Target, a BLUF domain-containing protein from Aureimonas: MALLHLSYVSTLAEGQSLGELVRDLESFRDRNLSLGITGCIAFEGRRIMQVLEGPFESVETLFETIARDPRHCDVIQIERKTIDRVSFGHWGMVRRPIADVLFLSQLS

Starting antibody Fv: VH: QVQLQQWGAGLLKPSETLSLTCAVYGGSFIRYYWSWIRQPPGKGLEWIGEIFHTGTTNYNPSLKSRVTMSVDTSKNQFSLKVSSVTAADTAVYFCARYDIPNGTLDVWGKGTTVTVSS VL: QSVLTQPPSASGTPGQRVSISCSGSSSNIGLFDVWWYQQLPGTAPKLLIFQNNKRPSGVPDRFSGSKSGTSASLAISGLRSEDEADYYCAADDLSLDPTVFGTGTKVTVL

Predicted structure:
């Protein structure tokens, strides 16, 4: 069954706490895995990038929720494509250059 | 499974350049950051820096002026140089793999003991 | 030289529970996952806990981790003589480059 790869960048909203966003991520991690969603979120200053990979409906529904979250702004989808297998076996969080993590997400 | 083998000169005089190499076996070279960590005798772990297969580096600010890392993608190897060593650079030096997305140093070399004579 | 602060030592008798704290800041533990290492004498560190509380395959469930605010904790239940080792926490740091380690805790089994 084909899977969806979706990546986006965004910017932490002015006055928002990255810490509050990160606290929610732990509760999402187990749920995302149970829905077959893996990927990586990377932080570079106030810039955010995430790759989501998994079943189409699950990834699309999650992205719609993410895009409406007021804790970040300027949400820009970078890539959307059908894949046969995921690039990431888990969903993780890193402080590394967005360009490097994006490069890794495009290996397949 | 993935293994890291490291080597280099273990005994140096002050002002010499420390040079270590780490080879990666049994796994992908291009999917990870490659790191060096050191541990002075009886003390804790100190992160030295990391390198991506493209050559992009991040170094510990306290060491940055003396540290150079490099990669040789044809051999799946990465290297560390520390210039102008002193007795304070005496330590066990480890190479390690930084795993994305888990965000951890998950595979370590066995270490190379480097002694800088006083 | 930003570090995460741990107690220098902890001890217990076989069967007891030992906890090790790891104190950081809003730029590291307050933002990023904590991972833990066990370092047996004369060996390289071994990953013990990742993503605050998850165990790699092969790590016994008597090792557990938790995180609250800017602090984290490793607990060893059912302490055994082979648990005598140094333990380090680690995390990424937003304001410093990218990996910081804790100061280390030597666990002694009495």
């Amino acid at each position: 069954m084909a899977l969806l790869h979706l990546s986006y960048v965004s910017t932490l909203a002015e006055g928002q706490s990255l810490g509050e966003l990160v606290r929610d991520l732990e509760s999402f991690r187990d749920r995302n895995l149970s829905l077959g969603i893996t990927g990586c979120i990377a932080f570079e200053g106030r810039r955010i990038m995430q790759v989501l990979e998994g079943p189409f409906e699950s990834v699309e529904t999650l992205f719609e929720t993410i895009a409406r979250d007021p804790r970040h702004c300027d949400v820009i989808q970078i890539e959307r494509k059908t894949i046969d297998r995921v690039s990431f076996g888990h969903w993780g969080m890193v402080r590394r250059p967005i360009a490097d993590v994006l490069f890794l997400s495009q290996l397949s | 499974q993935v293994q890291l083998q490291q080597w280099g000169a273990g005994l140096l005089k002050p002002s010499e350049t420390l040079s270590l190499t780490c080879a990666v076996y049994g796994g992908s070279f291009i999917r990870y950051y490659w790191s060096w960590i050191r541990q002075p005798p009886g003390k804790g772990l100190e992160w030295i820096g990391e390198i991506f297969h493209t050559g992009t580096t991040n170094y510990n600010p306290s060491l940055k002026s003396r540290v150079t890392m490099s990669v040789d993608t044809s051999k799946n190897q990465f290297s560390l140089k520390v210039s102008s060593v002193t007795a304070a650079d005496t330590a066990v030096y480890f190479c390690a793999r930084y795993d994305i997305p888990n965000g951890t140093l998950d595979v370590w070399g066995k270490g190379t003991t480097v002694t800088v004579s006083s | 030289q930003s570090v995460l602060t741990q107690p220098p030592s902890a001890s217990g008798t076989p069967g007891q529970r030992v906890s090790i704290s790891c104190s950081g800041s809003s730029s590291n533990i307050g933002l990023f996952d904590v991972w833990w290492y066990q370092q047996l004498p004369g060996t390289a560190p071994k990953l013990l806990i990742f993503q605050n509380n998850k165990r790699p395959s092969g790590v016994p469930d008597r090792f557990s981790g938790s995180k609250s605010g800017t602090s984290a904790s490793l607990a060893i239940s059912g302490l055994r003589s082979e648990d005598e080792a140094d333990y380090y926490c680690a995390a990424d740091d937003l304001s410093l480059d990218p990996t910081v380690f804790g100061t280390g805790t030597k666990v002694t089994v009495l």

The site centred on target residues S87 to S108, including the basic pair R95 and R96 and a hydrophobic patch of F103, L104 and L107, with V22 and R29 on a neighbouring helix. Antibody residues carry H: or L: and are numbered sequentially along each chain; target residues have no prefix. All structures and outcomes here were computed, not measured.

## Round 1: L:D93K

The replacement reversed the charge of L:D93 in CDR-L3, whose backbone hydrogen-bonded to R95. The variant was inferior by the score, so the start remained the incumbent, the best design so far. No reliable pose emerged, but lysine may have been unwelcome near two target arginines.

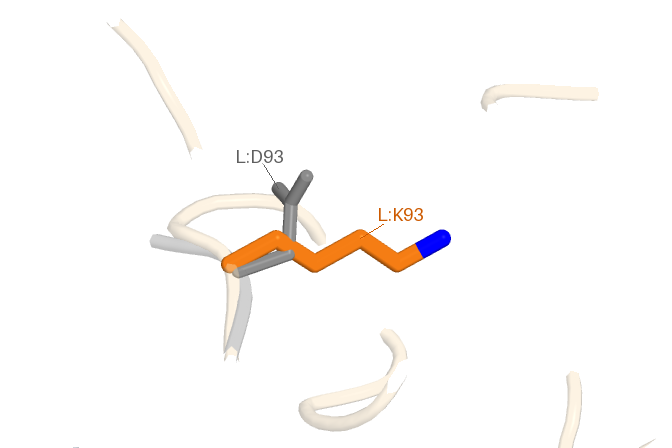
L:D93K overlaid on the earlier pose, old side chain gray and new orange, with no target residue (otherwise blue) near enough to draw. In every panel, a dashed line is a polar contact in that particular model; the text counts only contacts that most of the models share.

## Round 2: H:I30L, H:F52Y, H:G103E

H:I30 lay against L107, H:F52 covered D100, F103 and L104, and H:G103 grazed V94. Replacing all three gave a predicted loss. The complex could not be modelled with confidence, leaving the cause unclear.

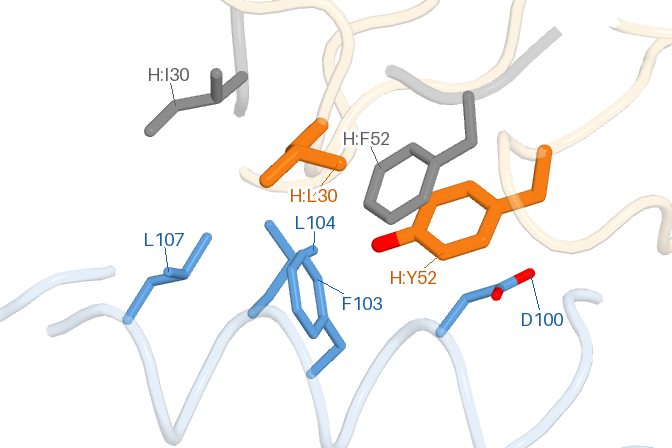
H:F52Y and H:I30L with target D100, F103, L104 and L107.

## Round 3: L:P98M

L:P98 in CDR-L3 only brushed R95 and R96. Methionine was far superior by the score and entered the incumbent. It hardly touched R95 itself, but H:E50 and L:D92 gained salt bridges to that arginine. L:Q51 traded a hydrogen bond to W91 for contact with H90, L:K54 no longer sat near the like-charged R29, and L:D93 lost its backbone bond. The benefit was probably indirect, through a rearranged loop.

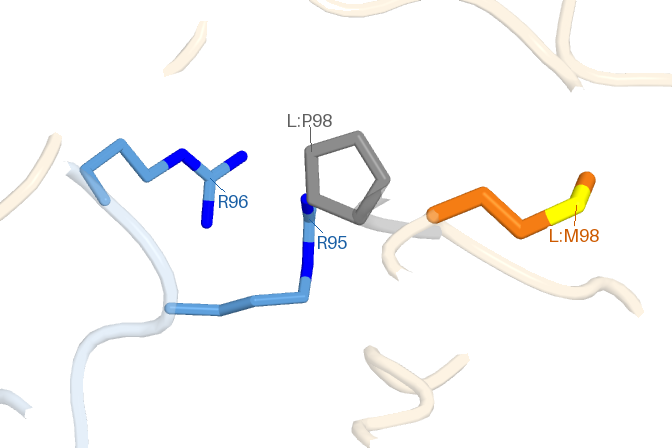
L:P98M with target R95 and R96.

## Round 4: H:F52H, L:L31V, L:N52W

H:F52 covered D100, F103 and L104, L:L31 rested on V22 and M93, and L:N52 skimmed R29. The trio brought a large predicted loss. Tryptophan reached R29, but histidine kept only D100, valine scarcely reached its partners, and the L:D92 bridge to R96 disappeared. Thinner hydrophobic cover was a plausible cause.

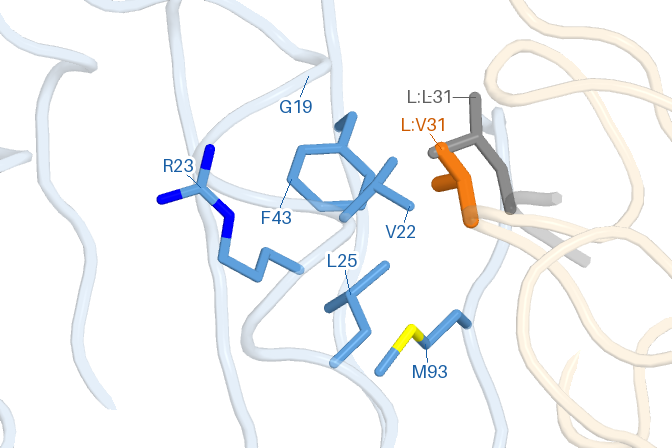
L:L31V with target residues including V22, L25 and M93.

## Round 5: L:M98W

L:M98 had only a marginal contact with R95. With tryptophan there, the design was far inferior by the score. The ring found no steady partner, and H:E50 lost its bridge to R95, although L:L94 regained contact with that arginine. The rigid bulk probably disturbed the arrangement that methionine allowed.

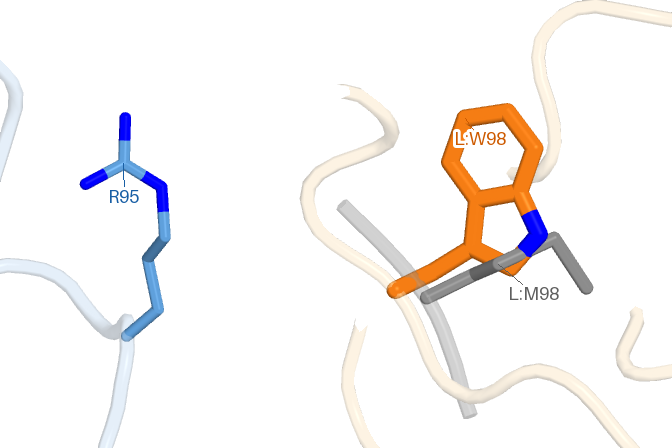
L:M98W with target R95.

## Round 6: H:Y98E, L:F32Y, L:D33E

H:Y98 lay against R96 and hydrogen-bonded to it, L:F32 touched M93 and R95, and L:D33 bridged to R29 near the like-charged E26. A predicted loss followed. H:E98 formed a salt bridge with R96 while L:D92 lost its own; L:Y32 kept only M93, and L:E33 still paired with R29. The added acid may simply have displaced an existing partner.

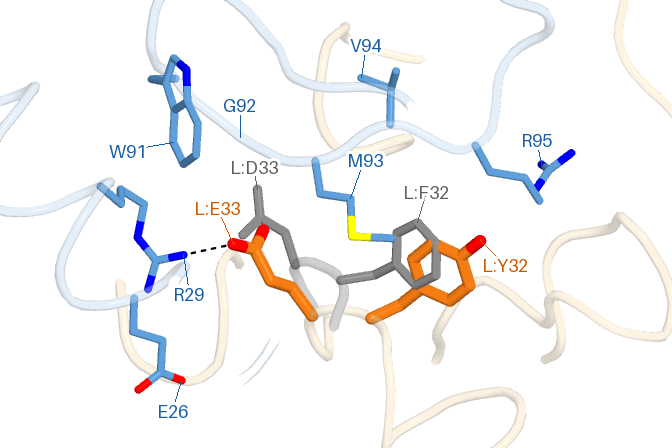
L:F32Y and L:D33E with target residues including E26, R29, M93 and R95.

## Round 7: H:P101R

H:P101 in CDR-H3 sat against F88. Arginine produced a predicted gain and was carried forward. It kept F88, added S87 and hydrogen-bonded to the backbone of L104. A long side chain with a hydrogen-donating tip can reach carbonyls that proline cannot, which apparently outweighed losing the H:E50 bridge to R95.

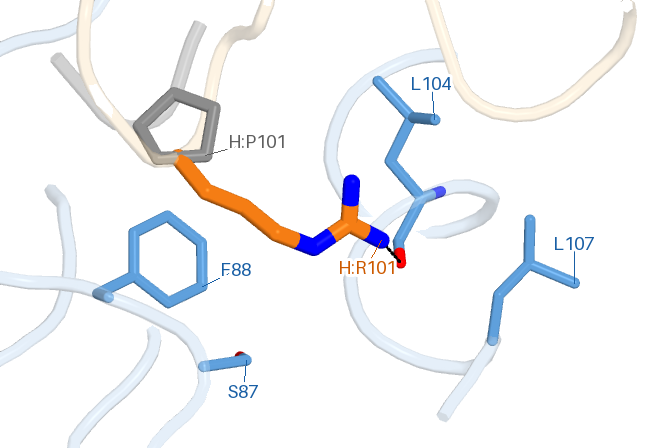
H:P101R with target S87, F88, L104 and L107.

## Round 8: H:R101I, L:L31M, L:D33H

H:R101 engaged S87, F88 and L104, L:L31 touched V22, and L:D33 now hydrogen-bonded to H90. This combination was inferior by the score. Methionine added M93, but isoleucine retained only F88 and histidine met H90 without a hydrogen bond. The two missing hydrogen bonds may have cost more than the new packing returned.

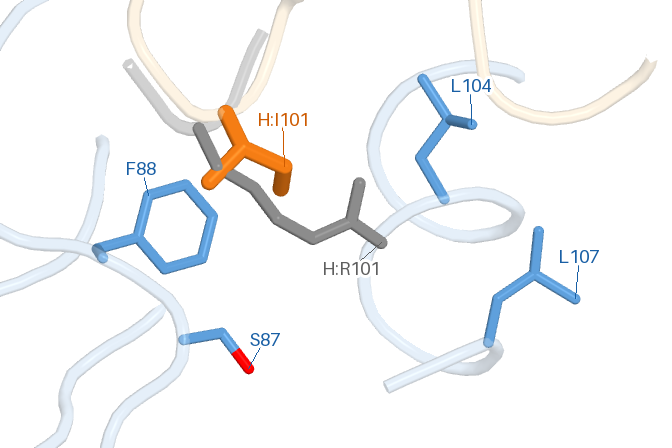
H:R101I with target S87, F88, L104 and L107.

## Round 9: H:Y32F, L:F32L, L:D97L

H:Y32 grazed L104, L:F32 spanned M93 and R95, and L:D97 formed a salt bridge with R95. The result was a predicted loss. H:F32 remained peripheral, L:L32 lost R95, and L:L97 held R95 through a backbone hydrogen bond while H:E50 regained its bridge. Removing the light-chain ring was a possible cause, though never tested alone.

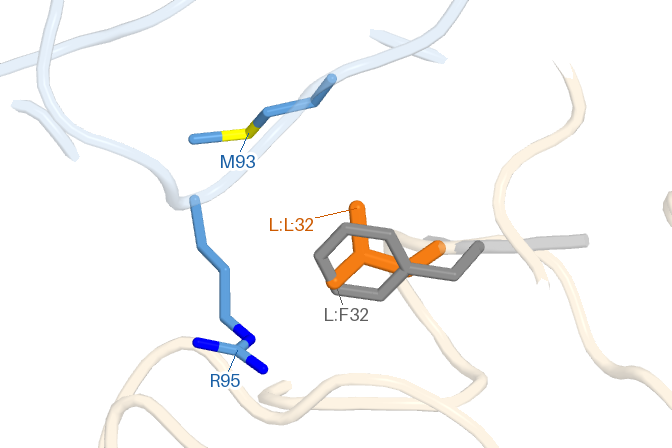
L:F32L with target M93 and R95.

## Round 10: H:Y98F

The ring of H:Y98 in CDR-H3 lay against R96. Phenylalanine was level by the score, and the incumbent stayed. The same contact persisted, suggesting that the hydroxyl contributed little.

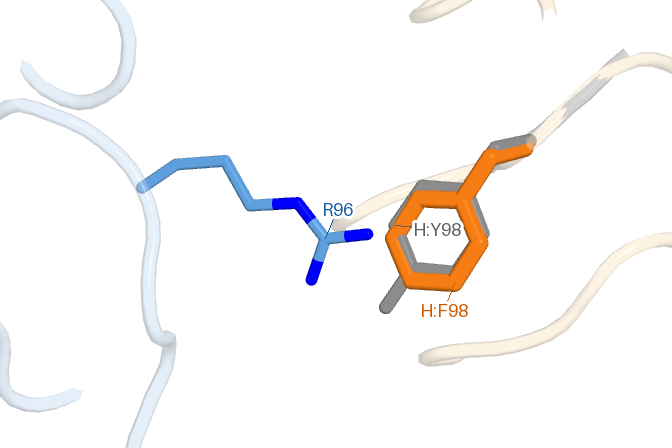
H:Y98F with target R96.

## Round 11: H:E50Q, H:F52N, L:M98E

H:E50 bridged to R96, H:F52 covered D100, F103 and L104, and L:M98 brushed R95. The predicted loss was large. The antibody adopted a different pose, with H:Q50 and L:E98 lacking steady contacts and H:N52 keeping only F103. Removing a salt bridge and an aromatic anchor together probably contributed.

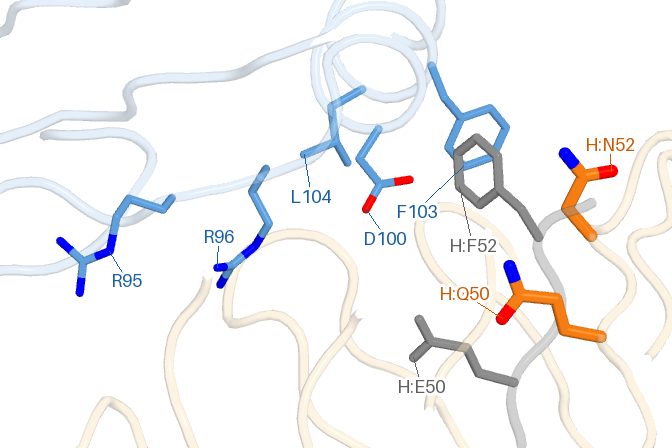
H:F52N and H:E50Q with target R95, R96, D100, F103 and L104.

## Round 12: L:L94M

L:L94 in CDR-L3 rested on M93. The score hardly moved with methionine, which was not kept. It touched the same residue, as might be expected of a similarly sized hydrophobic side chain.

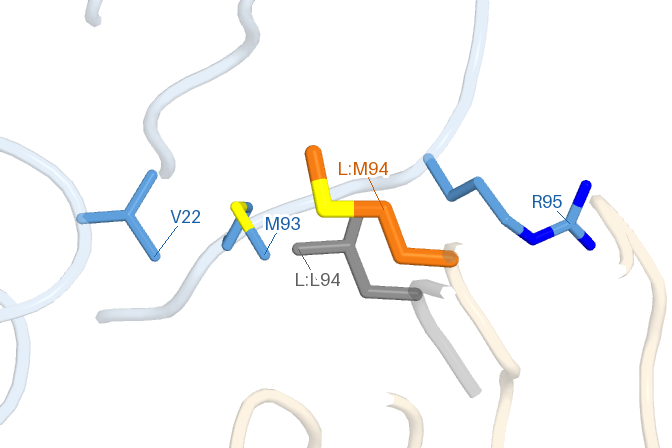
L:L94M with target V22, M93 and R95.

## Round 13: H:N58Q

H:N58 in CDR-H2 just reached R95. Glutamine brought neither predicted gain nor loss, so asparagine stayed. The contact remained marginal. The H:E50 bridge to R95 returned, suggesting that this bridge alone did not decide outcomes.

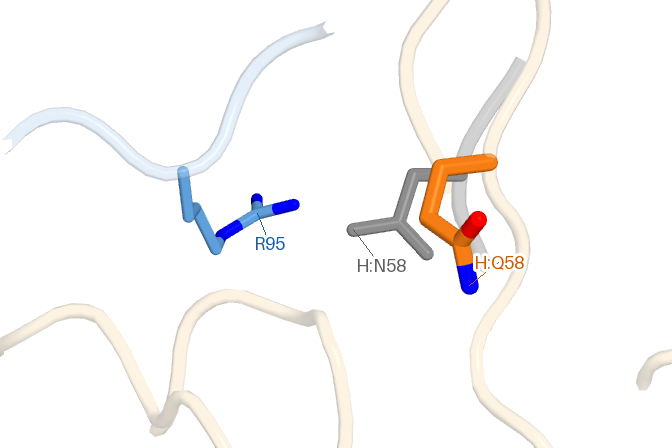
H:N58Q with target R95.

## Round 14: L:L94F

An aromatic ring replaced L:L94, the leucine against M93. The variant roughly tied with the incumbent and was set aside. Phenylalanine reached L18 as well as M93, so extra packing here seemed to be worth little.

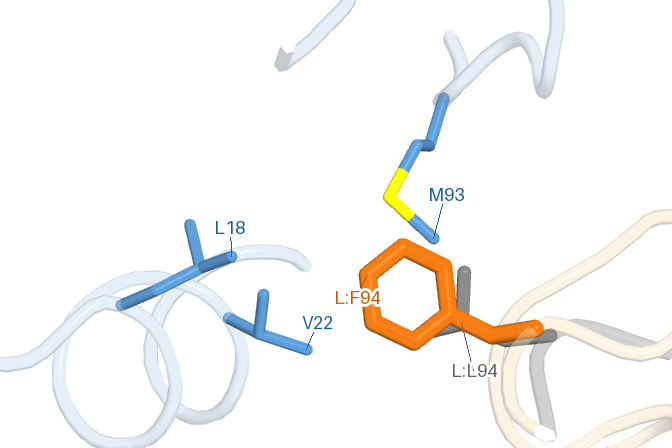
L:L94F with target L18, V22 and M93.

## Round 15: H:I30S

H:I30 in CDR-H1 leaned on L107. Serine was comparable by the score, leaving the incumbent unchanged. It only skimmed F103, L104 and L107, implying that the isoleucine contact was dispensable.

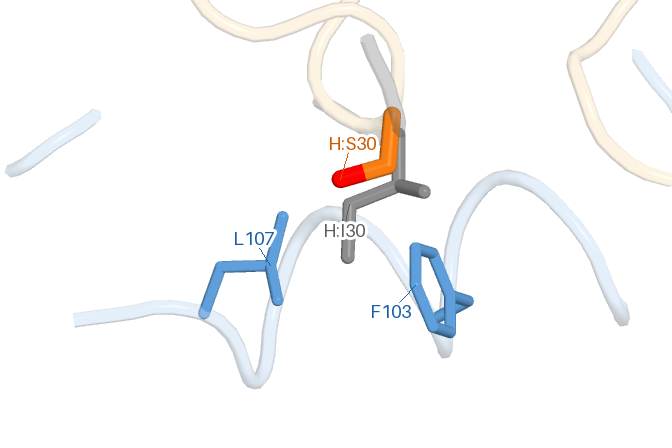
H:I30S with target F103 and L107.

## Round 16: L:T99I

L:T99 in CDR-L3 lightly touched R95. Isoleucine led to a predicted loss. It grazed R95 and R96, while H:R101 lost S87 and L:L94 lost M93, although L:D33 regained its bridge to R29. Exchanging a hydroxyl for nonpolar bulk may have shifted the wider fit.

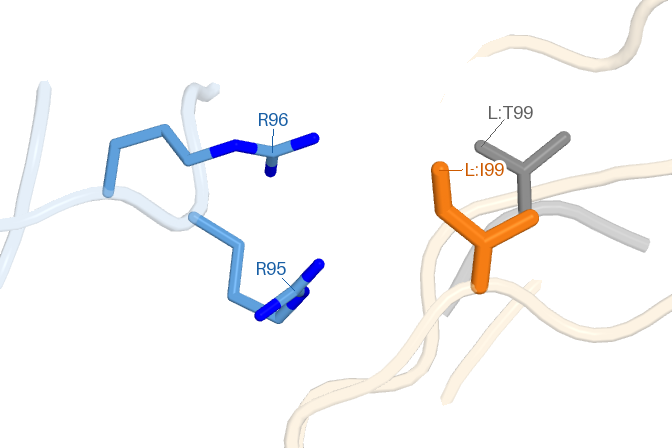
L:T99I with target R95 and R96.

## Round 17: H:Y33I, H:G103Q, L:D97L

H:Y33 contacted R96 and hydrogen-bonded to D100, H:G103 had no steady partner, and L:D97 bridged to R95. The set was superior by the score, and all three joined the incumbent. H:I33 lay against R96 and L104, while H:Q103 hydrogen-bonded to the backbone of G39 and touched G92 and V94. L:L97 barely reached R95, but H:E50 bridged to it again. H:T56 also met D100, and H:R101 bonded to the backbone of L107. The new heavy-chain contacts plausibly helped, though no replacement was isolated, and L:D97L had also appeared in the round 9 loss.

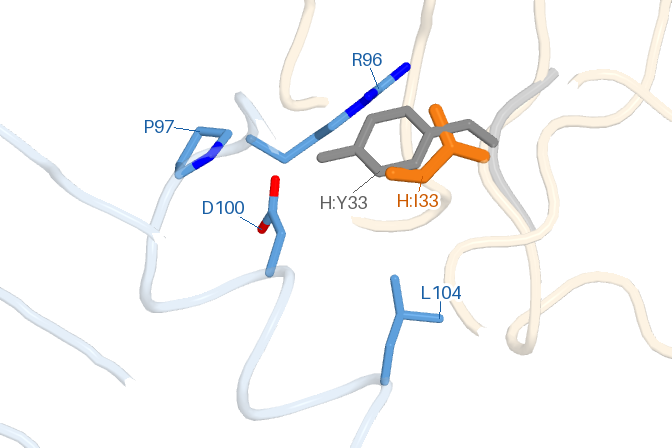
H:Y33I with target R96, P97, D100 and L104.

## Round 18: H:Y32N, H:T56G, L:M98I

H:Y32 grazed L104, H:T56 hydrogen-bonded to D100, and the backbone of L:M98 bonded to R95. The variant was far inferior by the score. H:N32 and L:I98 kept their predecessors' contacts, but glycine gave up D100, and both H:R31 and H:R101 lost interactions with L107. The missing threonine or a branched residue at L:98 could each have loosened the fit.

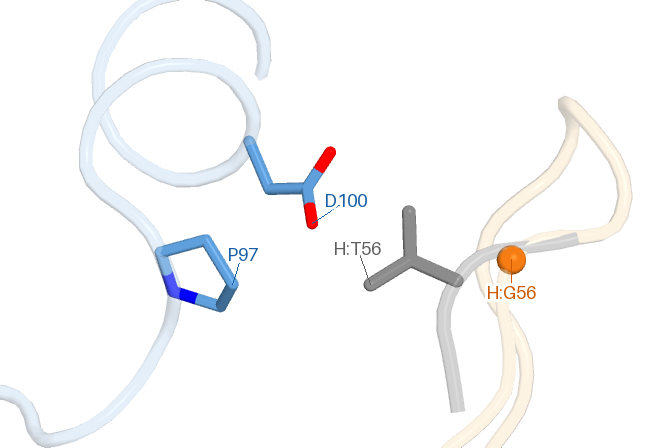
H:T56G with target P97 and D100.

## The final design and what the target wanted

The best design overall came from round 17. It carried H:Y33I, H:P101R, H:G103Q, L:D97L and L:P98M, and was far superior to the start by the score.

Final sequence: VH: QVQLQQWGAGLLKPSETLSLTCAVYGGSFIRYIWSWIRQPPGKGLEWIGEIFHTGTTNYNPSLKSRVTMSVDTSKNQFSLKVSSVTAADTAVYFCARYDIRNQTLDVWGKGTTVTVSS VL: QSVLTQPPSASGTPGQRVSISCSGSSSNIGLFDVWWYQQLPGTAPKLLIFQNNKRPSGVPDRFSGSKSGTSASLAISGLRSEDEADYYCAADDLSLLMTVFGTGTKVTVL

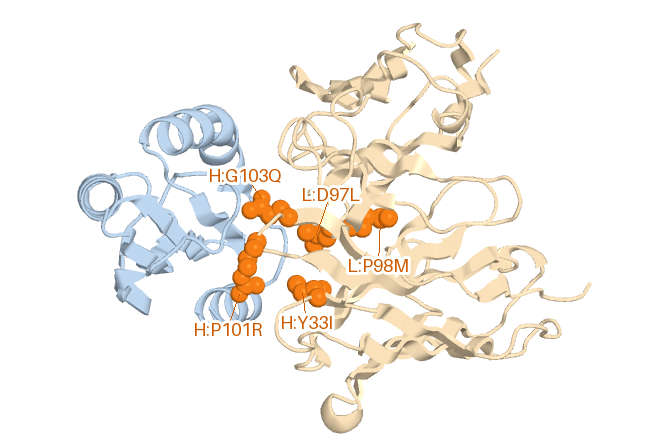
The final complex, target pale blue and antibody pale orange, with side chains that differ from the start as orange spheres.

The predictions favored acids at H:50 and L:92 to pair with R95 and R96, with aromatic rings at H:98 and L:32 lying against those arginines. They favored phenylalanine at H:52 over F103 and L104, threonine at H:56 beside D100, and long hydrogen-bond donors at H:101 and H:103 reaching the target backbone. Only arginine at H:101 and flexible, unbranched methionine at L:98 gave predicted gains on their own; the other preferences rested mainly on contacts and grouped replacements.

H:30, H:58 and L:94 tolerated what was tried, as did H:98 when it kept its ring. The predictions disfavored lysine at L:93, tryptophan at L:98, isoleucine at L:99 and every combination that replaced H:F52. CDR-L3 needed particular care, since residues that scarcely touched the target could still change predicted binding greatly.